Q: The target is the bifunctional protein GlmU from Ahrensiaceae, perhaps only one domain of it, and the binder is a nanobody. The chemical problem is a mixed surface: greasy patches lie among loops that carry both positive and negative side chains. A binder has to cover the first without leaving the charges of the second unanswered. Both chains are numbered straight along the sequences shown.
Target: MIGAIVLAAGRSTRFGEENKLLAEWGGKPLVRHVVDAALASQLDRVVVVTGHEPELVEAALQEGIATIQNYEFREGMAGSIRAGSYRLQGHMHVMVLLGDMPLVTSQHIDRMIAAFDGERIVAATCDGEIGNPVLFPKTQFAPLKCLDGDRGARSLMSENSTITVEIGQAAARDFDTQDELIAHSTGPNTS
Starting nanobody: QVQLVESGGGLVQPGGSLRLSCAASGFTLSSADVGWYRQAPGKQRELVARFLTRIVTYYADSVKGRFTISGDNAKNTVYLQMNSLKPEDTAVYYCNAERSPNILDPEEYDYWGQGTQVTVSS

Predicted structure:
Amino acid sequence: MIGAIVLAAGRSTRFGEENKLLAEWGGKPLVRHVVDAALASQLDRVVVVTGHEPELVEAALQEGIATIQNYEFREGMAGSIRAGSYRLQGHMHVMVLLGDMPLVTSQHIDRMIAAFDGERIVAATCDGEIGNPVLFPKTQFAPLKCLDGDRGARSLMSENSTITVEIGQAAARDFDTQDELIAHSTGPNTS
Amino acid sequence: QVQLVESGGGLVQPGGSLRLSCAASGFTLSSADVGWYRQAPGKQRELVARFLTRIVTYYADSVKGRFTISGDNAKNTVYLQMNSLKPEDTAVYYCNAERSPNILDPEEYDYWGQGTQVTVSS
């Protein structure tokens, strides 16, 4: 069984009321895109971990979706992983998704599930560079939950322990220096 | 240390143009969600333009078609091109860089610049 933790505990800007996860894009809140993709995929269970403005984030989601608030969201990502793992009830393979990556589709998720062998980490790539989401075998629960404040999951990855699945721009967070990759707010089908 | 520095503000006539720059030191802007806010005297700070993701941008309705946000990773800088400026664009403009935690890169931050004044007046 493969469960998903969608990380939605991040902060909005301090000087506006905008939480970026709640910003409308493509006719729905930003966070809704990846959550909808996860729910439409072959994932067995989906949990959304909230932190900042939990009621507003929950209101942006489908009714009946499993959520859990990380009350200590400011103290690092490991707390969000522990909260999400508790809500998944443990002993599952876990895909970690970010609430602010709206180009991830159910087809991308299903390709990562299909590549999974039950033992190796499956990481999404953009042009060969590792990004998000990432699927962890259940044997990584203790290391994953014990990541401290200055270590990311990259420390768990090696050439022989990681399968990569190319999903293009959906895995990327950085923008290119060479052009004005100015996205227009026209919706998710503009790739 | 970590710093965001805005520049490019000044006095301009209505219909004119300005280009604001937001240069970062001590961290990489390309891994952050970056945006521009403004605050006119006696008004609340408002969002002007923001990268929400690598390819998703937001513009306030009052600036759509006139303002363009862009970036230059080699200079670790984000820009706001402001065209067809109006007196109501007069404000202090602030740059914000925010990063949410993720499984690969657990660092998070929320940095603001000091602001740069834009005055549109005859």
How does the starting design meet that surface?

A: Mostly with CDR3. I103 and L104 sit among hydrophobic target residues such as V96, F136, V134 and M157, while D105 and D110 form salt bridges with target R154 and R14. In CDR1, D33 pairs with target K20. In CDR2, R54 hydrogen-bonds to target Q169. All of this is computed, not measured: the poses and the binding changes alike rest on a structure prediction model's own judgement of each interface. Whether any of these nanobodies really binds is unknown.

Q: Take V56->F first. V56 is in CDR2, against target W25. What does a larger, aromatic side chain do there?

A: The swap is predicted to be tolerated, level with the parent, so V56 stays. F56 keeps W25 and also reaches target L30. Valine probably serves this greasy spot well enough already.

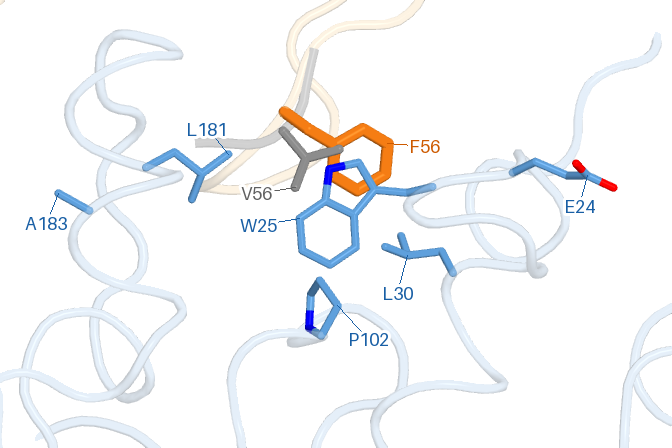
Close-up of V56->F, with the old side chain in gray, the new one in orange and target residues including W25 and L30 in blue. Throughout, dashed lines are the polar contacts of just the one model drawn; a bond that most other predictions lack is treated as absent in the text.

Q: Next is P106->G, in CDR3. P106 lies against target M77 and the loop from G149 to G152. What follows when that side chain goes?

A: This mutant outperforms the parent in silico, and G106 is carried forward. Locally it looks like a loss, since G106 only grazes G149, D150 and G152. But the whole binding pose moves: S30 now hydrogen-bonds to target D174, and framework residue Y37 meets target F15 and E17, while R54 gives up A172 and the D174 backbone. The smaller residue may leave room for that resettling.

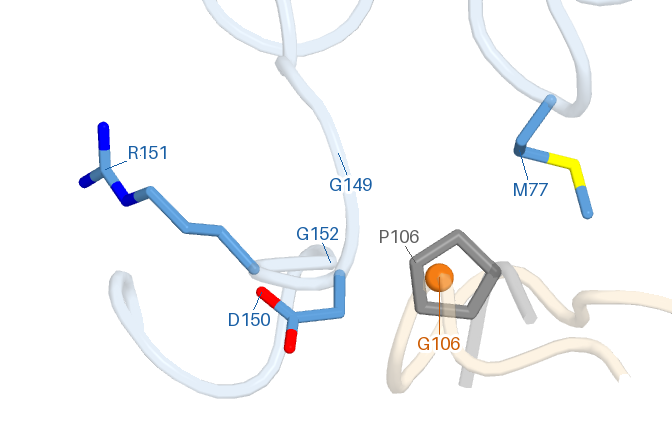
Close-up of P106->G, with target residues M77, G149, D150, R151 and G152.

Q: On that parent, consider N102->S + E107->R, both in CDR3. N102 touches target L98, and E107 has no lasting partner. What changes?

A: The pair is expected to enhance affinity, and both swaps join the parent. S102 keeps L98 and adds a hydrogen bond to target D174. R107 lies against target D150, where opposite charges may help. D110 also gains a salt bridge with target R11, although F51 loses L181, R54 loses D174 and N73 loses the F175 backbone. Because the swaps came together, neither earns the credit alone.

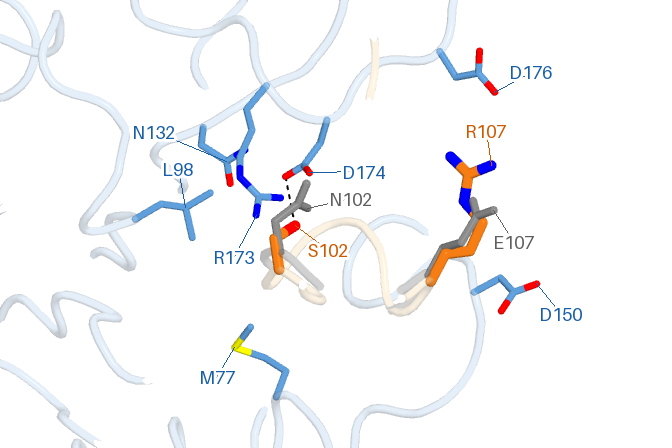
Close-up of N102->S + E107->R, with target residues including L98, D150 and D174.

Q: D105, in CDR3, now sits near target D174, which has the same charge. What about D105->Y?

A: It is strongly disfavored by the calculation, and D105 stays. The model finds no placement of Y105 reliable enough to read, so contacts cannot explain the drop. Tyrosine's bulk, far greater than aspartate's, is one possible cause.

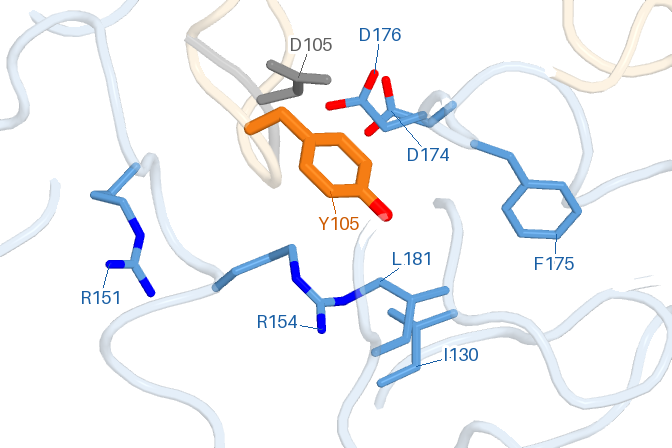
Close-up of D105->Y, with target residues including R154, D174 and F175.

Q: R99, also in CDR3, makes a salt bridge with target D174 while sitting close to target R173. How does R99->I fare?

A: It underperforms in silico, and R99 stays. I99 finds no lasting partner on the target, and the pose moves. S100 gains a hydrogen bond to target K20 and E108 a salt bridge with R11, but N96 loses R14 and L104 loses V134. The likely reason is charge: isoleucine has none to offer D174.

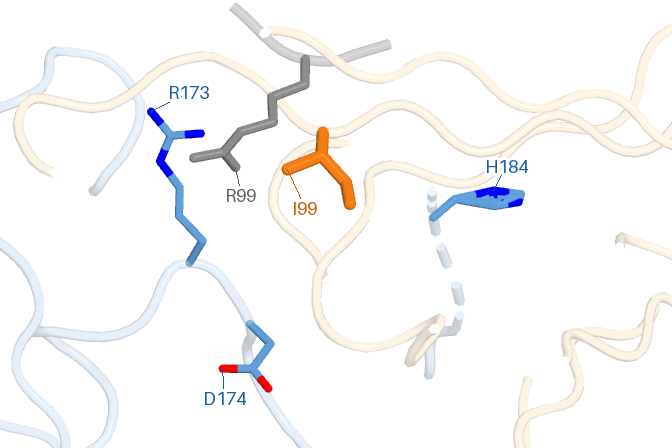
Close-up of R99->I, with target residues R173, D174 and H184.

Q: What if the same position takes the opposite charge, R99->D, with target D174 and R173 both nearby?

A: That swap is predicted to be severely damaging, and the parent is unchanged. No dependable position emerges for D99, so its new contacts cannot be described. Repulsion between this acid and D174 is a plausible cause, one that the nearness of R173 does not seem to offset.

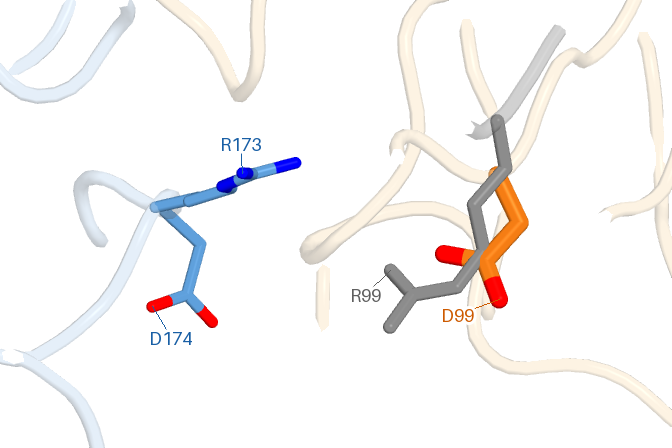
Close-up of R99->D, with target residues R173 and D174.

Q: Now N96->E + D110->E, in CDR3. N96 hydrogen-bonds to target R14, and D110 forms salt bridges with target R11 and R14. Does glutamate suit both places?

A: The double mutant is expected to reduce affinity, so neither swap is kept. E96 loses its hold on the target, and E110 still touches R14 but without a salt bridge. The pose moves too: Y37 and R50 lose their polar links to target E17, and E98 loses R14, against gains from E108 to R11 and from N73 to the F175 backbone. Glutamate's extra length may be the trouble, but the two swaps cannot be separated.

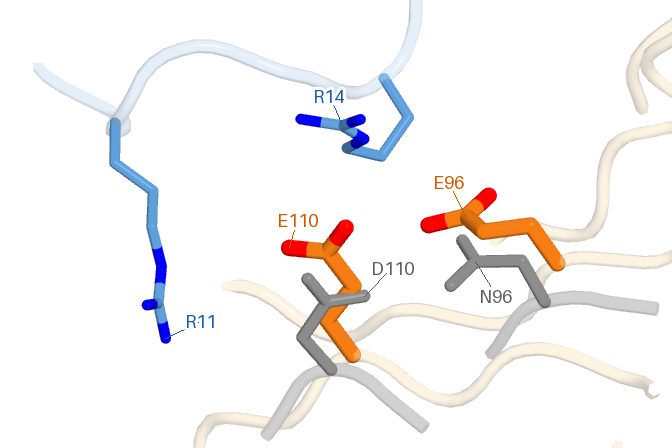
Close-up of N96->E + D110->E, with target residues R11 and R14.

Q: Consider D33->L + P101->V. D33, in CDR1, has a salt bridge with target K20 and D100 close by. P101, in CDR3, just skims target M77.

A: The calculation disfavors this pair by a wide margin, and the parent stands. L33 leaves K20 and lies against target R173. V101 does settle on M77, and its backbone hydrogen-bonds to R173. Meanwhile the pose moves, and Y37 and R50 lose their contacts with target F15 and E17. Losing the negative charge opposite K20 is a plausible cause, though the pair was not split.

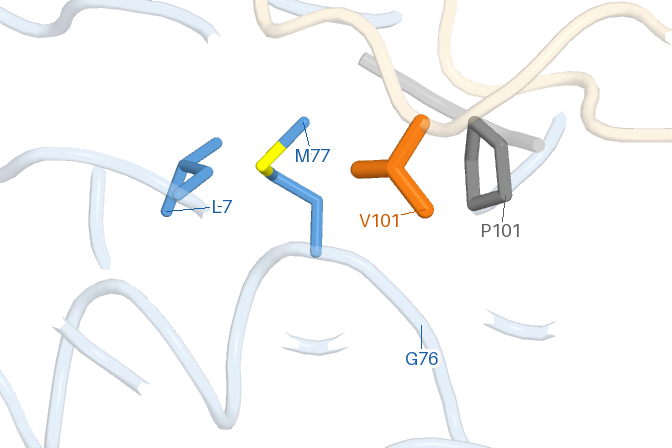
Close-up of P101->V, with target residues L7, G76 and M77.

Q: What of R54->P + L104->S? R54, in CDR2, lightly touches target R173 and F175. L104, in CDR3, sits among target I130, G131, V134, R154 and M157, and its backbone hydrogen-bonds to R154.

A: Far behind the parent in silico, this mutant is not carried forward. P54 makes firmer contact than R54 did, with R173, D174 and F175. S104, however, only brushes I130, G131, N132 and R154, and loses V134 and M157. As the pose moves, Y37 and R50 lose F15 and E17. A small polar serine probably suits this greasy pocket poorly, but P54 may share the blame.

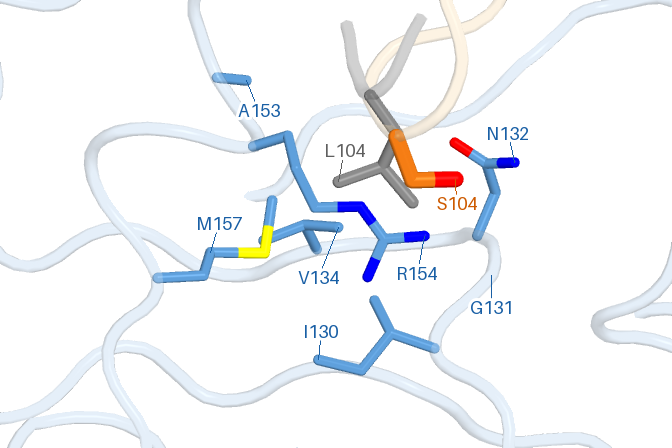
Close-up of L104->S, with target residues including I130, V134, R154 and M157.

Q: Try R99->T + D110->T, which puts a small neutral side chain at both charged CDR3 positions.

A: Predicted affinity falls sharply, and R99 and D110 remain. Neither threonine is placed with any certainty, so there are no new contacts to interpret. The swaps remove the charges that answer target D174 at one end and target R11 and R14 at the other, which may be reason enough. Their separate shares are unknown.

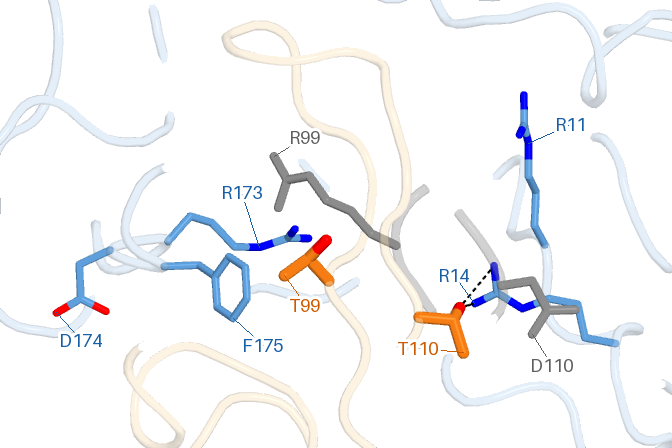
Close-up of R99->T + D110->T, with target residues R11, R14, R173, D174 and F175.

Q: And R99->K + D110->W, which keeps the positive charge at 99 but puts an aromatic ring at 110?

A: This one is predicted to be damaging, though less drastically, and the parent holds. K99 preserves the salt bridge with target D174. W110 rests on target T13 and R14 but loses both salt bridges. The pose moves, costing Y37 its contact with F15, N96 its link to R14 and E98 its link to R11. The missing acid opposite two arginines is the likelier cause, though K99 is not cleared.

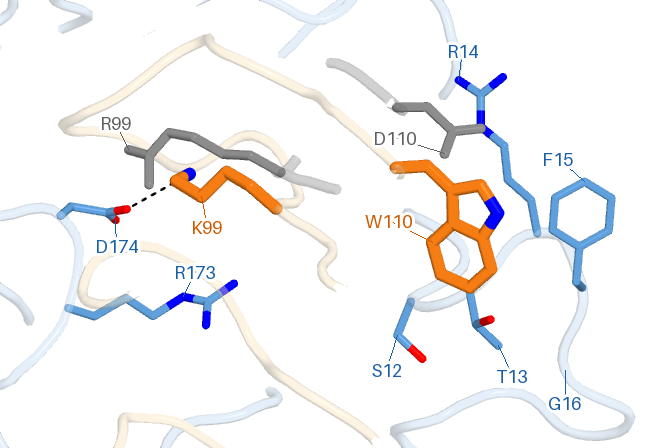
Close-up of R99->K + D110->W, with target residues including T13, R14, R173 and D174.

Q: Next, L52->G + S100->K. L52, in CDR2, lies against target K20. S100, in CDR3, hydrogen-bonds to target R173 through its backbone.

A: The mutant is expected to reduce affinity greatly, and both swaps are dropped. The model gives no trustworthy position for G52 or K100, so the contacts are silent on the cause. Another positive charge near R173 may be unwelcome, but the loss of leucine could matter as much.

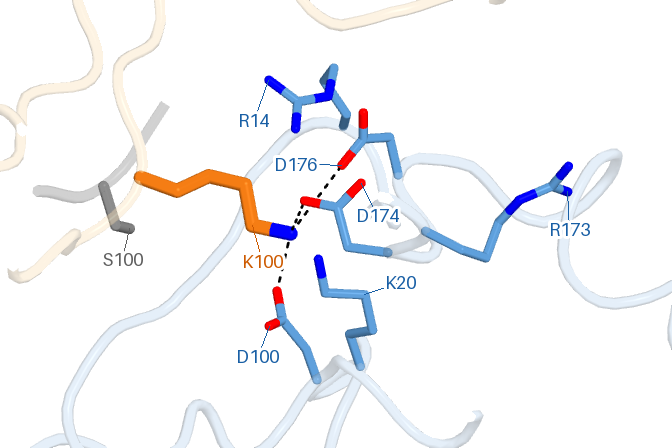
Close-up of S100->K, with target residues including K20, R173 and D174.

Q: P101 comes up again, this time alone: P101->F, with target M77 beside it. Does a large aromatic side chain help?

A: In silico it underperforms the parent, so P101 stays. F101 touches both G76 and M77, and as the pose moves R54 gains contacts with A172, R173 and the D174 backbone. These added contacts do not explain the loss. Phenylalanine's bulk may cost more than it brings.

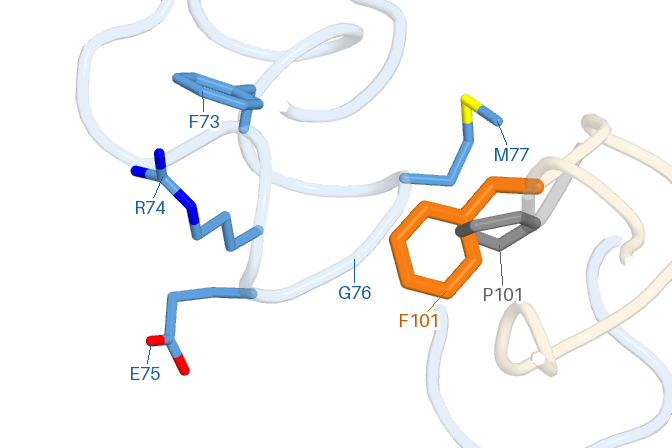
Close-up of P101->F, with target residues including G76 and M77.

Q: Y58, in CDR2, has no lasting target contact. What does Y58->Q do?

A: It is favored by the calculation, and Q58 enters the parent. Q58 hydrogen-bonds to target E18. R50 trades its salt bridge with E17 for ordinary contact there plus a hydrogen bond to the E18 backbone, and E108 gains a salt bridge with R11. Y37 loses its hydrogen bond to E17, and N96 loses R14. A polar, uncharged side chain seems to suit this acidic edge.

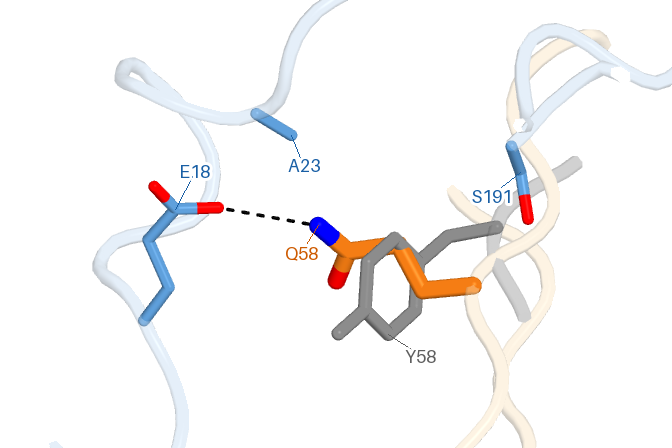
Close-up of Y58->Q, with target residues E18, A23 and S191.

Q: F51, in CDR2, lies against target F175 and L181. What about F51->N?

A: Nothing much changes: the swap is predicted to be tolerated, but it brings no gain, so F51 remains. N51 rests on target I182 and hydrogen-bonds to S185. The new polar contact perhaps makes up for the greasy ones lost.

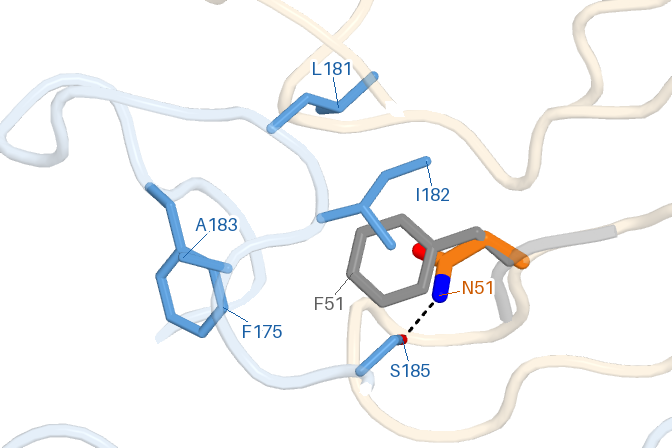
Close-up of F51->N, with target residues including F175, L181, I182 and S185.

Q: Back to 58, where the glutamine hydrogen-bonds to target E18. What if it becomes a positive charge, Q58->K?

A: The swap is expected to reduce affinity, and Q58 stays. That is surprising on charge alone, because K58 forms a salt bridge with E18, and Y37 and R50 regain their polar links to E17. The only recorded loss is I55's contact with target L103, so the contacts do not really explain the result.

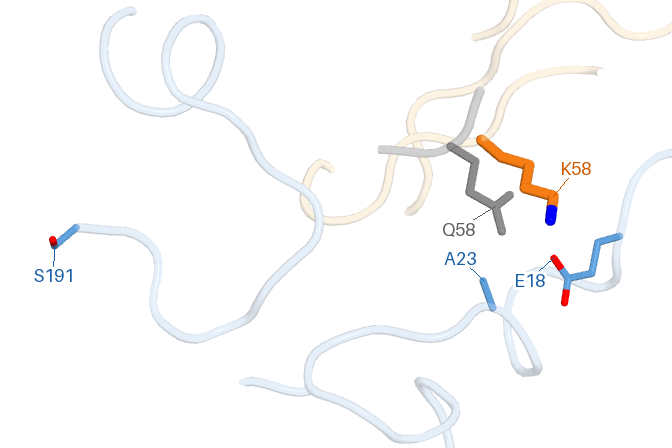
Close-up of Q58->K, with target residues E18, A23 and S191.

Q: Consider G106->P + R107->E. G106 and target D150 hydrogen-bond backbone to backbone, and R107 lies against D150.

A: The pair runs level with the parent, which therefore stays as it is. P106 rests on D150, R151 and G152, while E107 merely brushes G149. S30 gains a hydrogen bond to D174, and D105 a salt bridge with R154. Gains and losses may cancel, but the swaps were not tested apart on this parent.

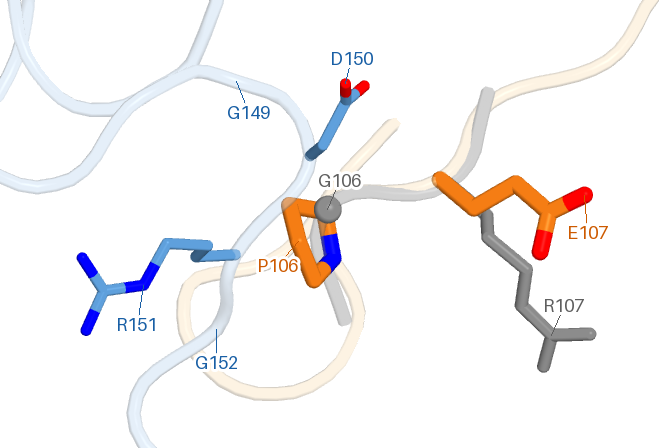
Close-up of G106->P + R107->E, with target residues G149, D150, R151 and G152.

Q: Which design leads overall?

A: The parent carrying P106->G, N102->S, E107->R and Y58->Q. It is predicted to be far better than the starting design, with a confidently modelled interface.
Best design: QVQLVESGGGLVQPGGSLRLSCAASGFTLSSADVGWYRQAPGKQRELVARFLTRIVTQYADSVKGRFTISGDNAKNTVYLQMNSLKPEDTAVYYCNAERSPSILDGREYDYWGQGTQVTVSS

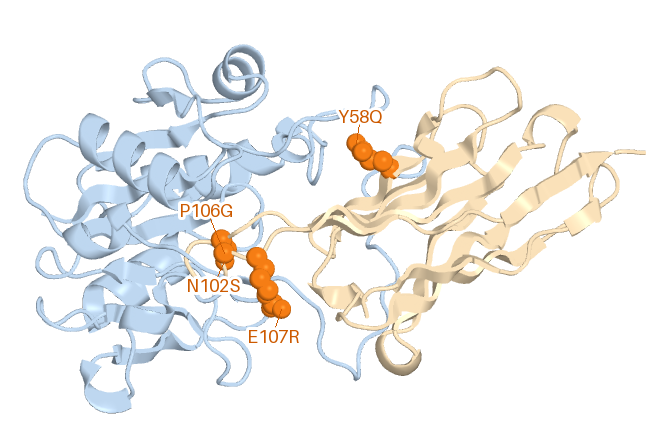
The whole complex of the best design, target pale blue and binder pale orange, with the side chains that differ from the start as orange spheres.

Q: What, then, does this target want from a binder?

A: The predictions favor a CDR3 that matches charge at its edges and stays greasy in the middle. Position 99 favors a positive side chain near target D174: isoleucine loses, aspartate loses badly, and lysine keeps the contact but was tried only beside W110. Position 110 favors aspartate facing R11 and R14, though every swap there came with another. I103 and L104 fill the hydrophobic pocket; serine at 104 fared badly, but only together with P54. D33 opposite K20 looks worth keeping, with the same caution.

At 58, a neutral polar side chain beside E18 is favored over both tyrosine and lysine. Position 101 disfavors bulky phenylalanine, and D105 should not become tyrosine. S102 and R107 arrived together, so their shares are unknown. Glycine at 106 helped when it was introduced, yet proline paired with E107 later came out even, so neither 106 nor 107 has a strict rule. Positions 51 and 56 are forgiving.

What to avoid is an acid near D174, the loss of the acid facing R11 and R14, and the assumption that more contacts mean better predicted binding: F101 and K58 both gained contacts and still lost.